Target, a HypC/HybG/HupF family hydrogenase formation chaperone from Actinomycetota: MCLGLPAEIIGPHEGHPDLMVADIAGVRRAINTSLLDFPPESGDWVLVHMGFALSLMTPAEAEDARAMLNIMAAE

Starting binder, a nanobody of 117 residues: QVQLVESGGGLVQAGGSLRLSCAASGITFSTYSMAWYRQDPGKQRALVARILADGFTAYDDSVKGRFTISRDNAKNTVHLQMNSLKPEDTAVYYCNAFSGDELAEYWGQGTQVTVSS

This is the structural model for those sequences.
Amino acid sequence: MCLGLPAEIIGPHEGHPDLMVADIAGVRRAINTSLLDFPPESGDWVLVHMGFALSLMTPAEAEDARAMLNIMAAE
Amino acid sequence: QVQLVESGGGLVQAGGSLRLSCAASGITFSTYSMAWYRQDPGKQRALVARILADGFTAYDDSVKGRFTISRDNAKNTVHLQMNSLKPEDTAVYYCNAFSGDELAEYWGQGTQVTVSS
Repeated sequence: MCLGLPAEIIGPHEGHPDLMVADIAGVRRAINTSLLDFPPESGDWVLVHMGFALSLMTPAEAEDARAMLNIMAAE
Repeated sequence: QVQLVESGGGLVQAGGSLRLSCAASGITFSTYSMAWYRQDPGKQRALVARILADGFTAYDDSVKGRFTISRDNAKNTVHLQMNSLKPEDTAVYYCNAFSGDELAEYWGQGTQVTVSS
């Protein structure tokens, strides 16, 4: 899926069980997780598109995303 | 003032079709994701289908291949074409609008769909 940005789940968003706070390229945003089969947990990585988590990233994909973001941030 | 107004519900025989419509006002429609949810008595609302602002669609497994969500940004409407209806599709259907940018969610008042066997 080339439509999403990698995001790390930070934790639940107050008052809305489908909403969670995520870190997308260093910016915390509320995202809607209703398209996922199961709610993600803090520390999980998801692909986000237009405010929605589309899929949970595998451990390998999450490692690659963290590595890519760390390289970009080392500027 | 945000309003979402559903229409198109009704009674239909199993195997039939219905087309639900939701007219939105008071939002910048083209930037919102739109969805249909349905609710059986005594249960929580469940997602049926969602269409994102760019047209990406997602469906609950139970309706894939039978239901189609679409949007018309010029008319500020979202539709749900429901084909091959089954008695288990009987529910109140709700229009939903969500924007992560505005951190906003709105609901319509619902339209009843009843599928007789």

The site took in the target's Leu19, Ala30, Asn32, His49, Phe52 and Leu54 on strands, and its His13, Leu35 and Met50 in loops. The starting nanobody met this largely nonpolar surface with all three CDRs. Numbering is sequential along each chain, with no antibody scheme, and every edited residue is the binder's.

All structures and effects on binding here are a model's predictions, and none was measured. The starting design was the first running best, and edits were carried forward only where stated.

## Round 1: position 33

The edit was glycine in place of Ser33, a CDR1 residue that lay against the target's Phe52. It went down as a large predicted regression from the running best. The variant could not be placed on the target with confidence. Glycine removes the side chain and frees the backbone, either of which may have unsettled the contact with the ring.

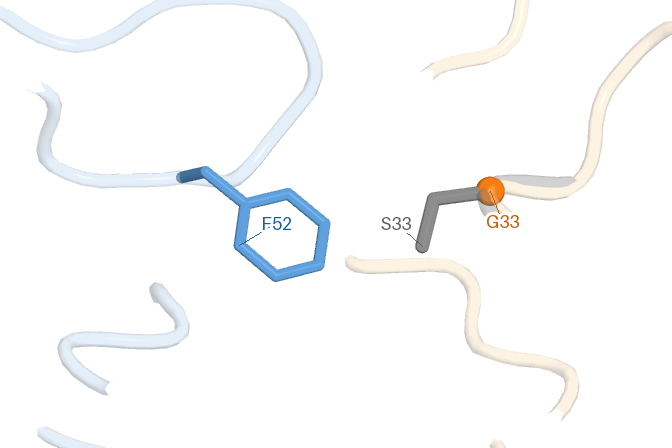
Glycine in place of Ser33 near the target's Phe52, laid onto the earlier design's pose, with the old side chain gray, the new residue orange and the target blue. The close-ups each come from a single predicted structure, whose polar contacts are dashed; the text goes by what most predictions agree on, which may be fewer bonds.

## Round 2: positions 50, 56 and 100

Glycine went in place of Arg50, isoleucine in place of Phe56 and aspartate in place of Gly100. In CDR2, Arg50 had touched the target's Leu35 and Phe52, and Phe56 its Leu54; Gly100 in CDR3 had grazed its Ala30. The call on predicted binding was strongly unfavorable. No reliable pose emerged. Shrinking two contact residues probably cost packing, though no single edit could be blamed.

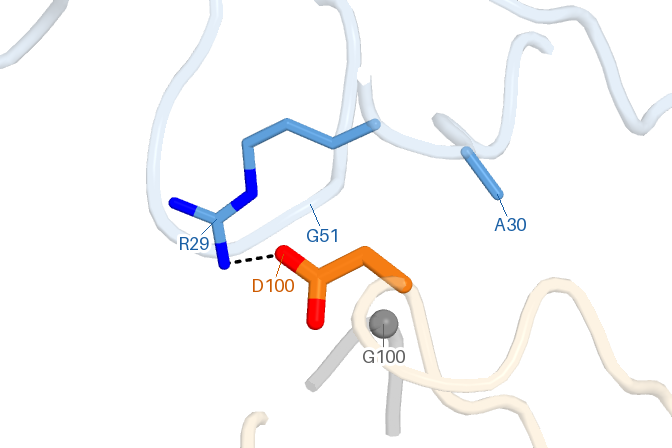
Aspartate in place of Gly100, with the target's Arg29, Ala30 and Gly51.

## Round 3: positions 58, 98 and 100

This round put phenylalanine in place of Ala58, glutamate in place of Phe98 and leucine in place of Gly100. Ala58 in CDR2 had met the target's Leu35, Phe98 in CDR3 its Leu19, Asn32 and Phe52, and Gly100 had skimmed its Ala30. Grafting these onto the running best left its predicted grip about the same.

Phe58 still met the target's Leu35, Glu98 hydrogen-bonded to its Asn32, and Leu100 rested on its Ile31, Asn32 and Gly51. The new contacts may have offset the lost ring. The edits were not kept.

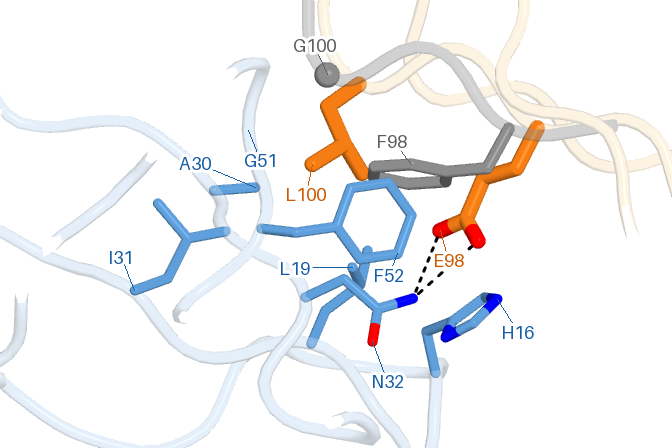
Glutamate in place of Phe98 and leucine in place of Gly100, with target residues including Leu19, Ile31, Asn32, Gly51 and Phe52.

## Round 4: position 105

Phenylalanine went in place of Glu105, a CDR3 residue in faint contact with the target's His16 and Asn32. With this edit, the binder was predicted to rank below the running best. Its pose was uncertain. A ring with no hydrogen-bonding group may have been a poor partner for those polar neighbors.

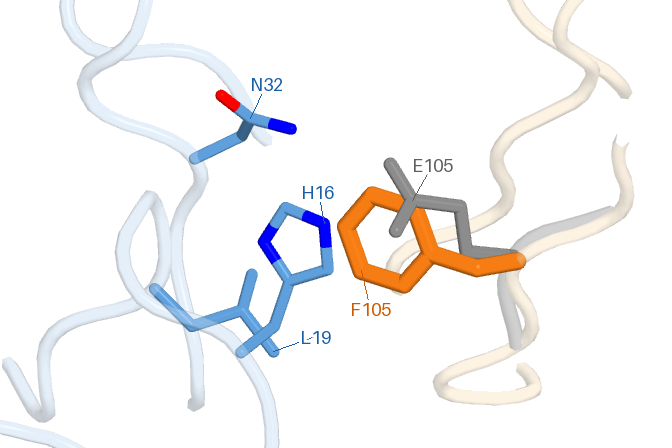
Phenylalanine in place of Glu105, with the target's His16, Leu19 and Asn32.

## Round 5: position 50

The binder was altered by phenylalanine in place of Arg50, which had lain across the target's Leu35 and Phe52. Its modelled grip was greatly loosened, and no dependable pose was found. Arginine's long, flexible stem can fit along nonpolar groups while its charged tip reaches water, an arrangement a rigid ring probably could not copy.

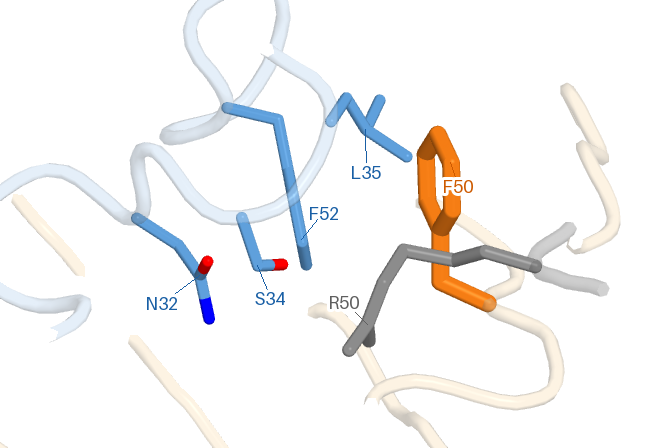
Phenylalanine in place of Arg50, with the target's Asn32, Ser34, Leu35 and Phe52.

## Round 6: position 52

The edit was phenylalanine in place of Leu52, the CDR2 residue nestled against the target's Met50 and Phe52. Judged against the running best, the variant's predicted hold was far looser. The model could not settle on a pose. Both side chains are hydrophobic, so the ring's size or flat shape was the likelier problem.

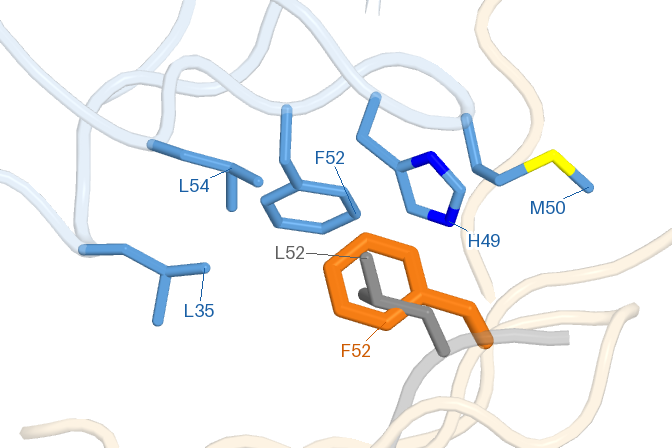
Phenylalanine in place of Leu52, with target residues including His49, Met50 and Phe52.

## Round 7: positions 56, 103 and 105

Leucine went in place of Phe56, histidine in place of Leu103 and serine in place of Glu105. Phe56 had covered the target's Leu54, Leu103 in CDR3 had touched its His13 and Ala30, and Glu105 had brushed its His16 and Asn32. The set was a predicted regression from the running best and gave no trustworthy pose. Less nonpolar packing at 56 and 103 was a plausible cause, but the edits were not separated.

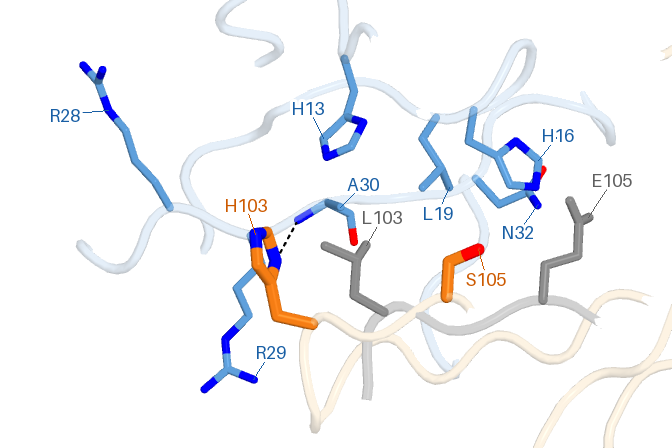
Histidine in place of Leu103 and serine in place of Glu105, with target residues including His13, His16, Ala30 and Asn32.

## Round 8: position 54

Threonine went in place of Asp54, a CDR2 residue that leaned on the target's His49 and hydrogen-bonded to it. The effect on computed binding was unfavorable, and the placement was doubtful. Threonine's neutral hydroxyl has less reach than aspartate's carboxylate and may have failed to hold the histidine.

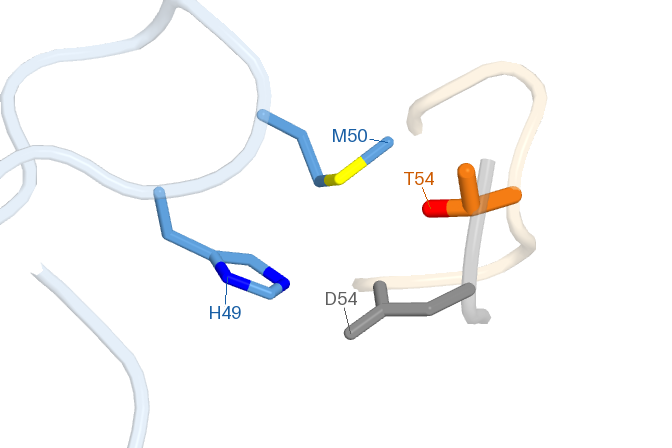
Threonine in place of Asp54, with the target's His49 and Met50.

## Round 9: position 33

This round put methionine in place of Ser33, the small CDR1 residue beside the target's Phe52. Grafting it onto the running best sharply loosened the predicted grip and left no credible pose. Taken with the glycine result, this suggested a tight space that suited a small side chain better than a long one or none.

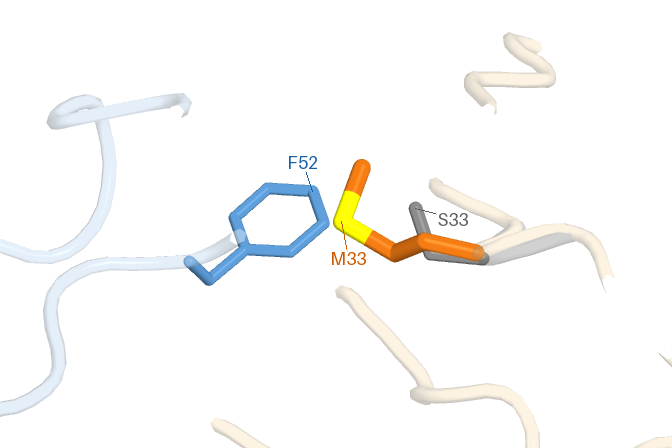
Methionine in place of Ser33 near the target's Phe52, laid onto the earlier design's pose.

## Round 10: position 52

Threonine went in place of Leu52, which had sat against the target's Met50 and Phe52. With it, the binder was expected to rank far below the running best. The pose was unresolved. Shorter and partly polar, threonine probably covered those two hydrophobic side chains poorly.

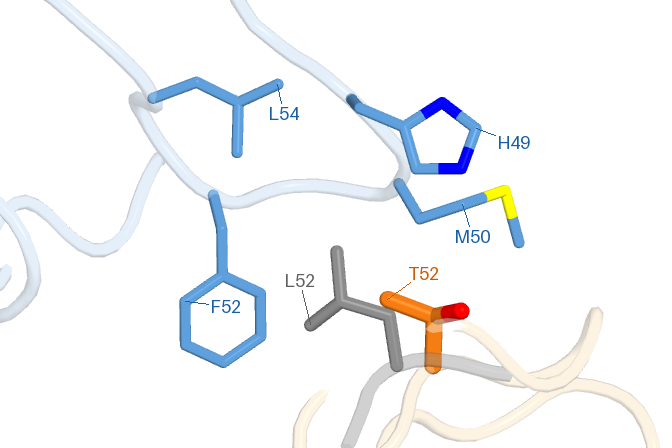
Threonine in place of Leu52, with the target's His49, Met50, Phe52 and Leu54.

## Round 11: position 54

The binder was altered by tyrosine in place of Asp54, the hydrogen-bond partner of the target's His49. Its predicted grip became much looser, with no convincing pose. Like threonine, tyrosine offered a hydroxyl for a carboxylate, and its bulk may have added to the cost.

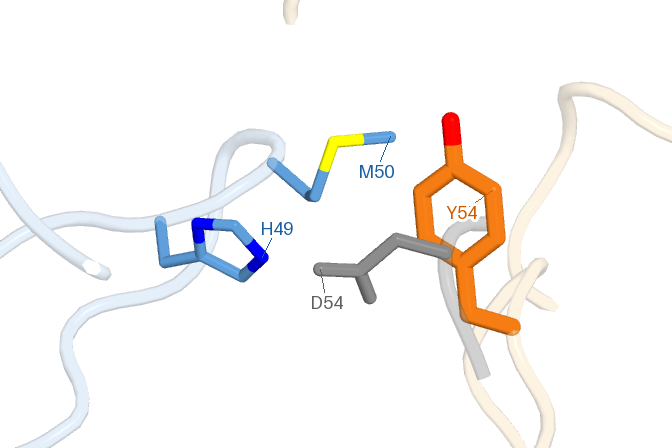
Tyrosine in place of Asp54, with the target's His49 and Met50.

## Round 12: position 53

The edit was glutamate in place of Ala53, a CDR2 residue that only just reached the target's Met50. Judged against the running best, the variant's modelled hold was firmer, and it became the new running best.

Glu53 rested against the target's Met50, while the binder's Asp54 lost its packing on the target's His49. Glutamate's extra methylene groups may have supplied useful contact with the methionine; no charge pairing appeared.

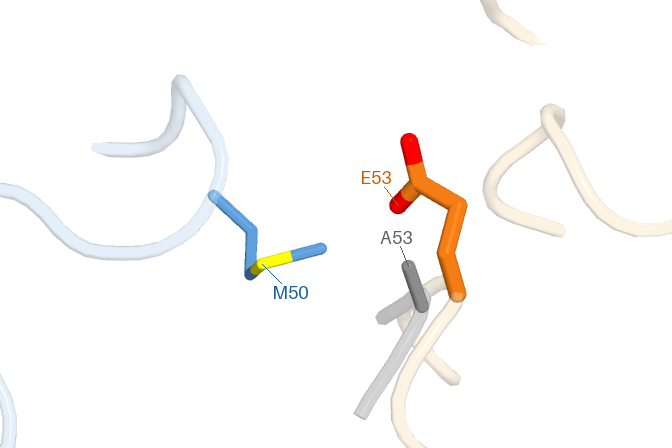
Glutamate in place of Ala53, with the target's Met50.

## Round 13: position 105

Tyrosine went in place of Glu105. In the current pose, the glutamate touched and hydrogen-bonded to the target's His16, but lay near the like charge of its Asp18. The edit was a predicted improvement on the running best and was carried forward with Glu53.

Tyr105 lay against the target's His16 and Asp18 and hydrogen-bonded to its Asp18 and Asn32. The binder's Leu103 also gained contact with the target's Ala30. Phenylalanine had removed the charge too, without benefit, so tyrosine's hydroxyl probably mattered, although that earlier variant also lacked Glu53.

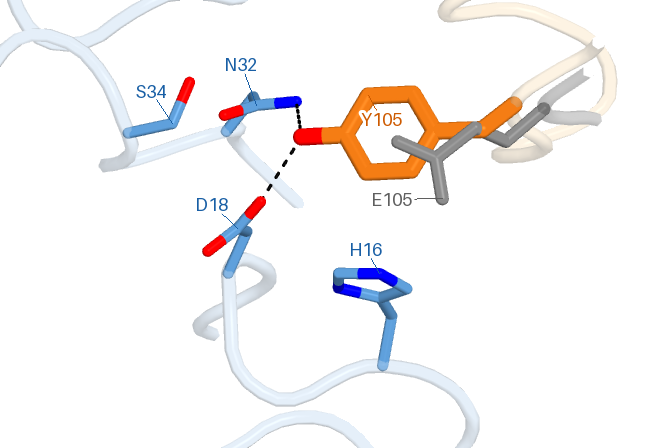
Tyrosine in place of Glu105, with the target's His16, Asp18, Asn32 and Ser34.

## Round 14: positions 28, 53 and 105

This round put isoleucine in place of Thr28, alanine in place of Glu53 and glutamate in place of Tyr105. Thr28 in CDR1 had no lasting target contact, Glu53 had met the target's Met50, and Tyr105 its His16, Asp18 and Asn32. The call on predicted binding was strongly unfavorable.

Ile28 stayed clear of the target, Ala53 hardly reached its Met50, and Glu105 engaged only its His16. Undoing both earlier gains probably explained the drop, though a part for Ile28 could not be excluded.

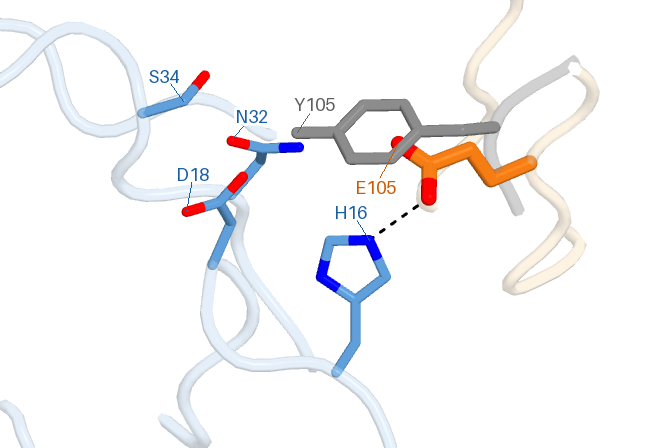
Glutamate in place of Tyr105, with the target's His16, Asp18, Asn32 and Ser34.

## Round 15: positions 34, 58 and 99

Phenylalanine went in place of Met34 in CDR1, valine in place of Ala58 in CDR2 and aspartate in place of Ser99 in CDR3. Only Ala58 had consistently touched the target, at its Leu35. Grafting the three onto the running best improved its predicted grip, and all were kept.

Val58 met the same leucine, while Phe34 and Asp99 made no lasting target contact. The contacts did not explain the gain, and no one edit could be credited.

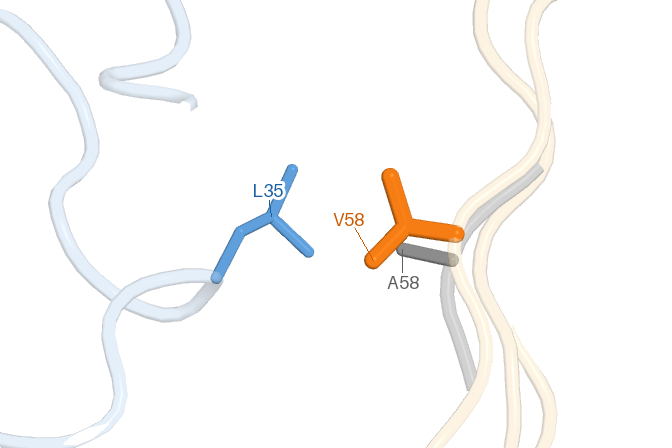
Valine in place of Ala58, with the target's Leu35.

## Round 16: position 52

The edit was isoleucine in place of Leu52, still seated on the target's Met50 and Phe52. With it, the binder was predicted to rank below the running best. Ile52 kept both contacts and added the target's His49. Branching closer to the backbone may have spoiled the fit despite the extra neighbor.

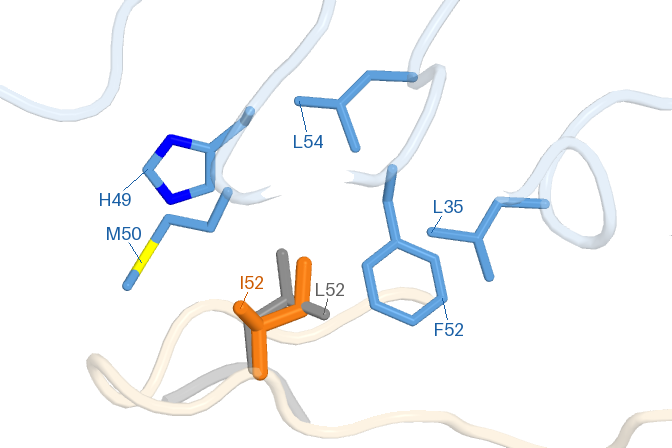
Isoleucine in place of Leu52, with target residues including His49, Met50 and Phe52.

## Round 17: position 52

The binder was altered by tryptophan in place of Leu52, which had touched the target's Met50 and Phe52. Its computed grip was loosened.

Trp52 reached the target's Leu35, His49, Met50 and Phe52 and hydrogen-bonded to the backbone of that methionine. However, the binder's Ser33 lost the target's Phe52, and the binder's Arg50 lost the target's Leu35. The large ring seemed to gain contacts at its neighbors' expense.

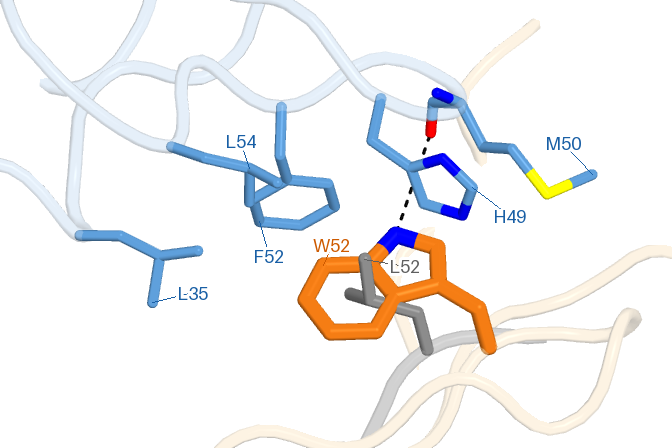
Tryptophan in place of Leu52, with target residues including Leu35, His49, Met50 and Phe52.

## Round 18: positions 53, 58 and 98

Alanine went in place of both Glu53 and Val58, and tyrosine in place of Phe98. Glu53 had touched the target's Met50, Val58 its Leu35, and Phe98 its Leu19, Asn32 and Phe52. Judged against the running best, the variant's predicted hold was neither clearly firmer nor looser, and it was not adopted.

Ala53 only grazed the target's Met50, while Ala58 and Tyr98 kept their predecessors' partners. Either Glu53 and Val58 mattered little in this background, or Tyr98 made up for their loss.

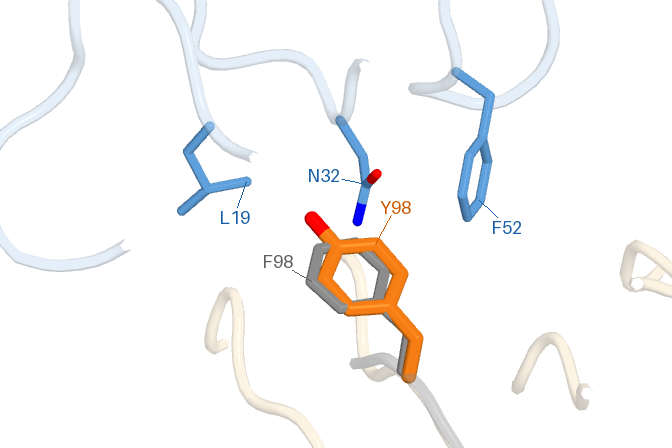
Tyrosine in place of Phe98, with the target's Leu19, Asn32 and Phe52.

## The overall best

The best design came from round 15 and carried Phe34, Glu53, Val58, Asp99 and Tyr105. It was predicted to bind far better than the start, with moderate confidence in the modelled interface.

Final sequence: QVQLVESGGGLVQAGGSLRLSCAASGITFSTYSFAWYRQDPGKQRALVARILEDGFTVYDDSVKGRFTISRDNAKNTVHLQMNSLKPEDTAVYYCNAFDGDELAYYWGQGTQVTVSS

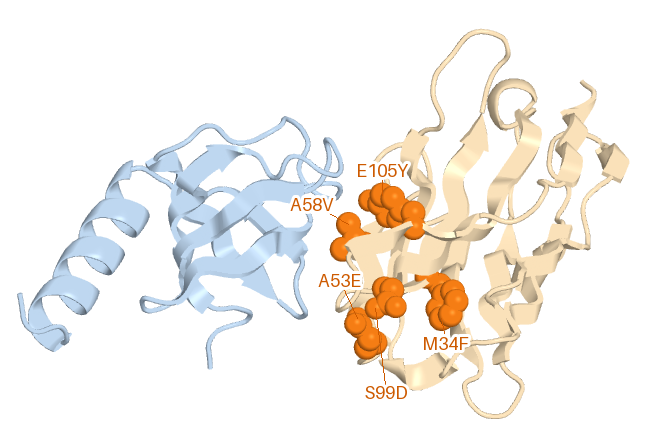
The whole final complex, with the target pale blue, the binder pale orange and the side chains that differ from the start as orange spheres.

## What the target wants

The predictions favored a close fit around the target's Leu35, Met50 and Phe52, supplied by the binder's small Ser33, long and flexible Arg50, and Leu52. Leucine outranked larger, smaller and differently branched replacements. They also favored two polar anchors: a carboxylate at binder position 54 for the target's His49, and a hydroxyl-bearing ring at 105 for its His16, Asp18 and Asn32.

In the final model, the binder's Phe56 covered the target's Leu3, His49 and Leu54, and the binder's Leu103 its Leu19 and Ala30. Both looked worth keeping, though neither was edited alone. Binder positions 53, 58 and 98 appeared more forgiving, on evidence that came mostly from combined edits.

The predictions argued against glycine or bulk at binder position 33, rings at 50 or 52, giving up Asp54, and an acid or a purely nonpolar ring at 105. Extra contacts were no guarantee of better predicted binding, particularly when neighboring residues lost theirs.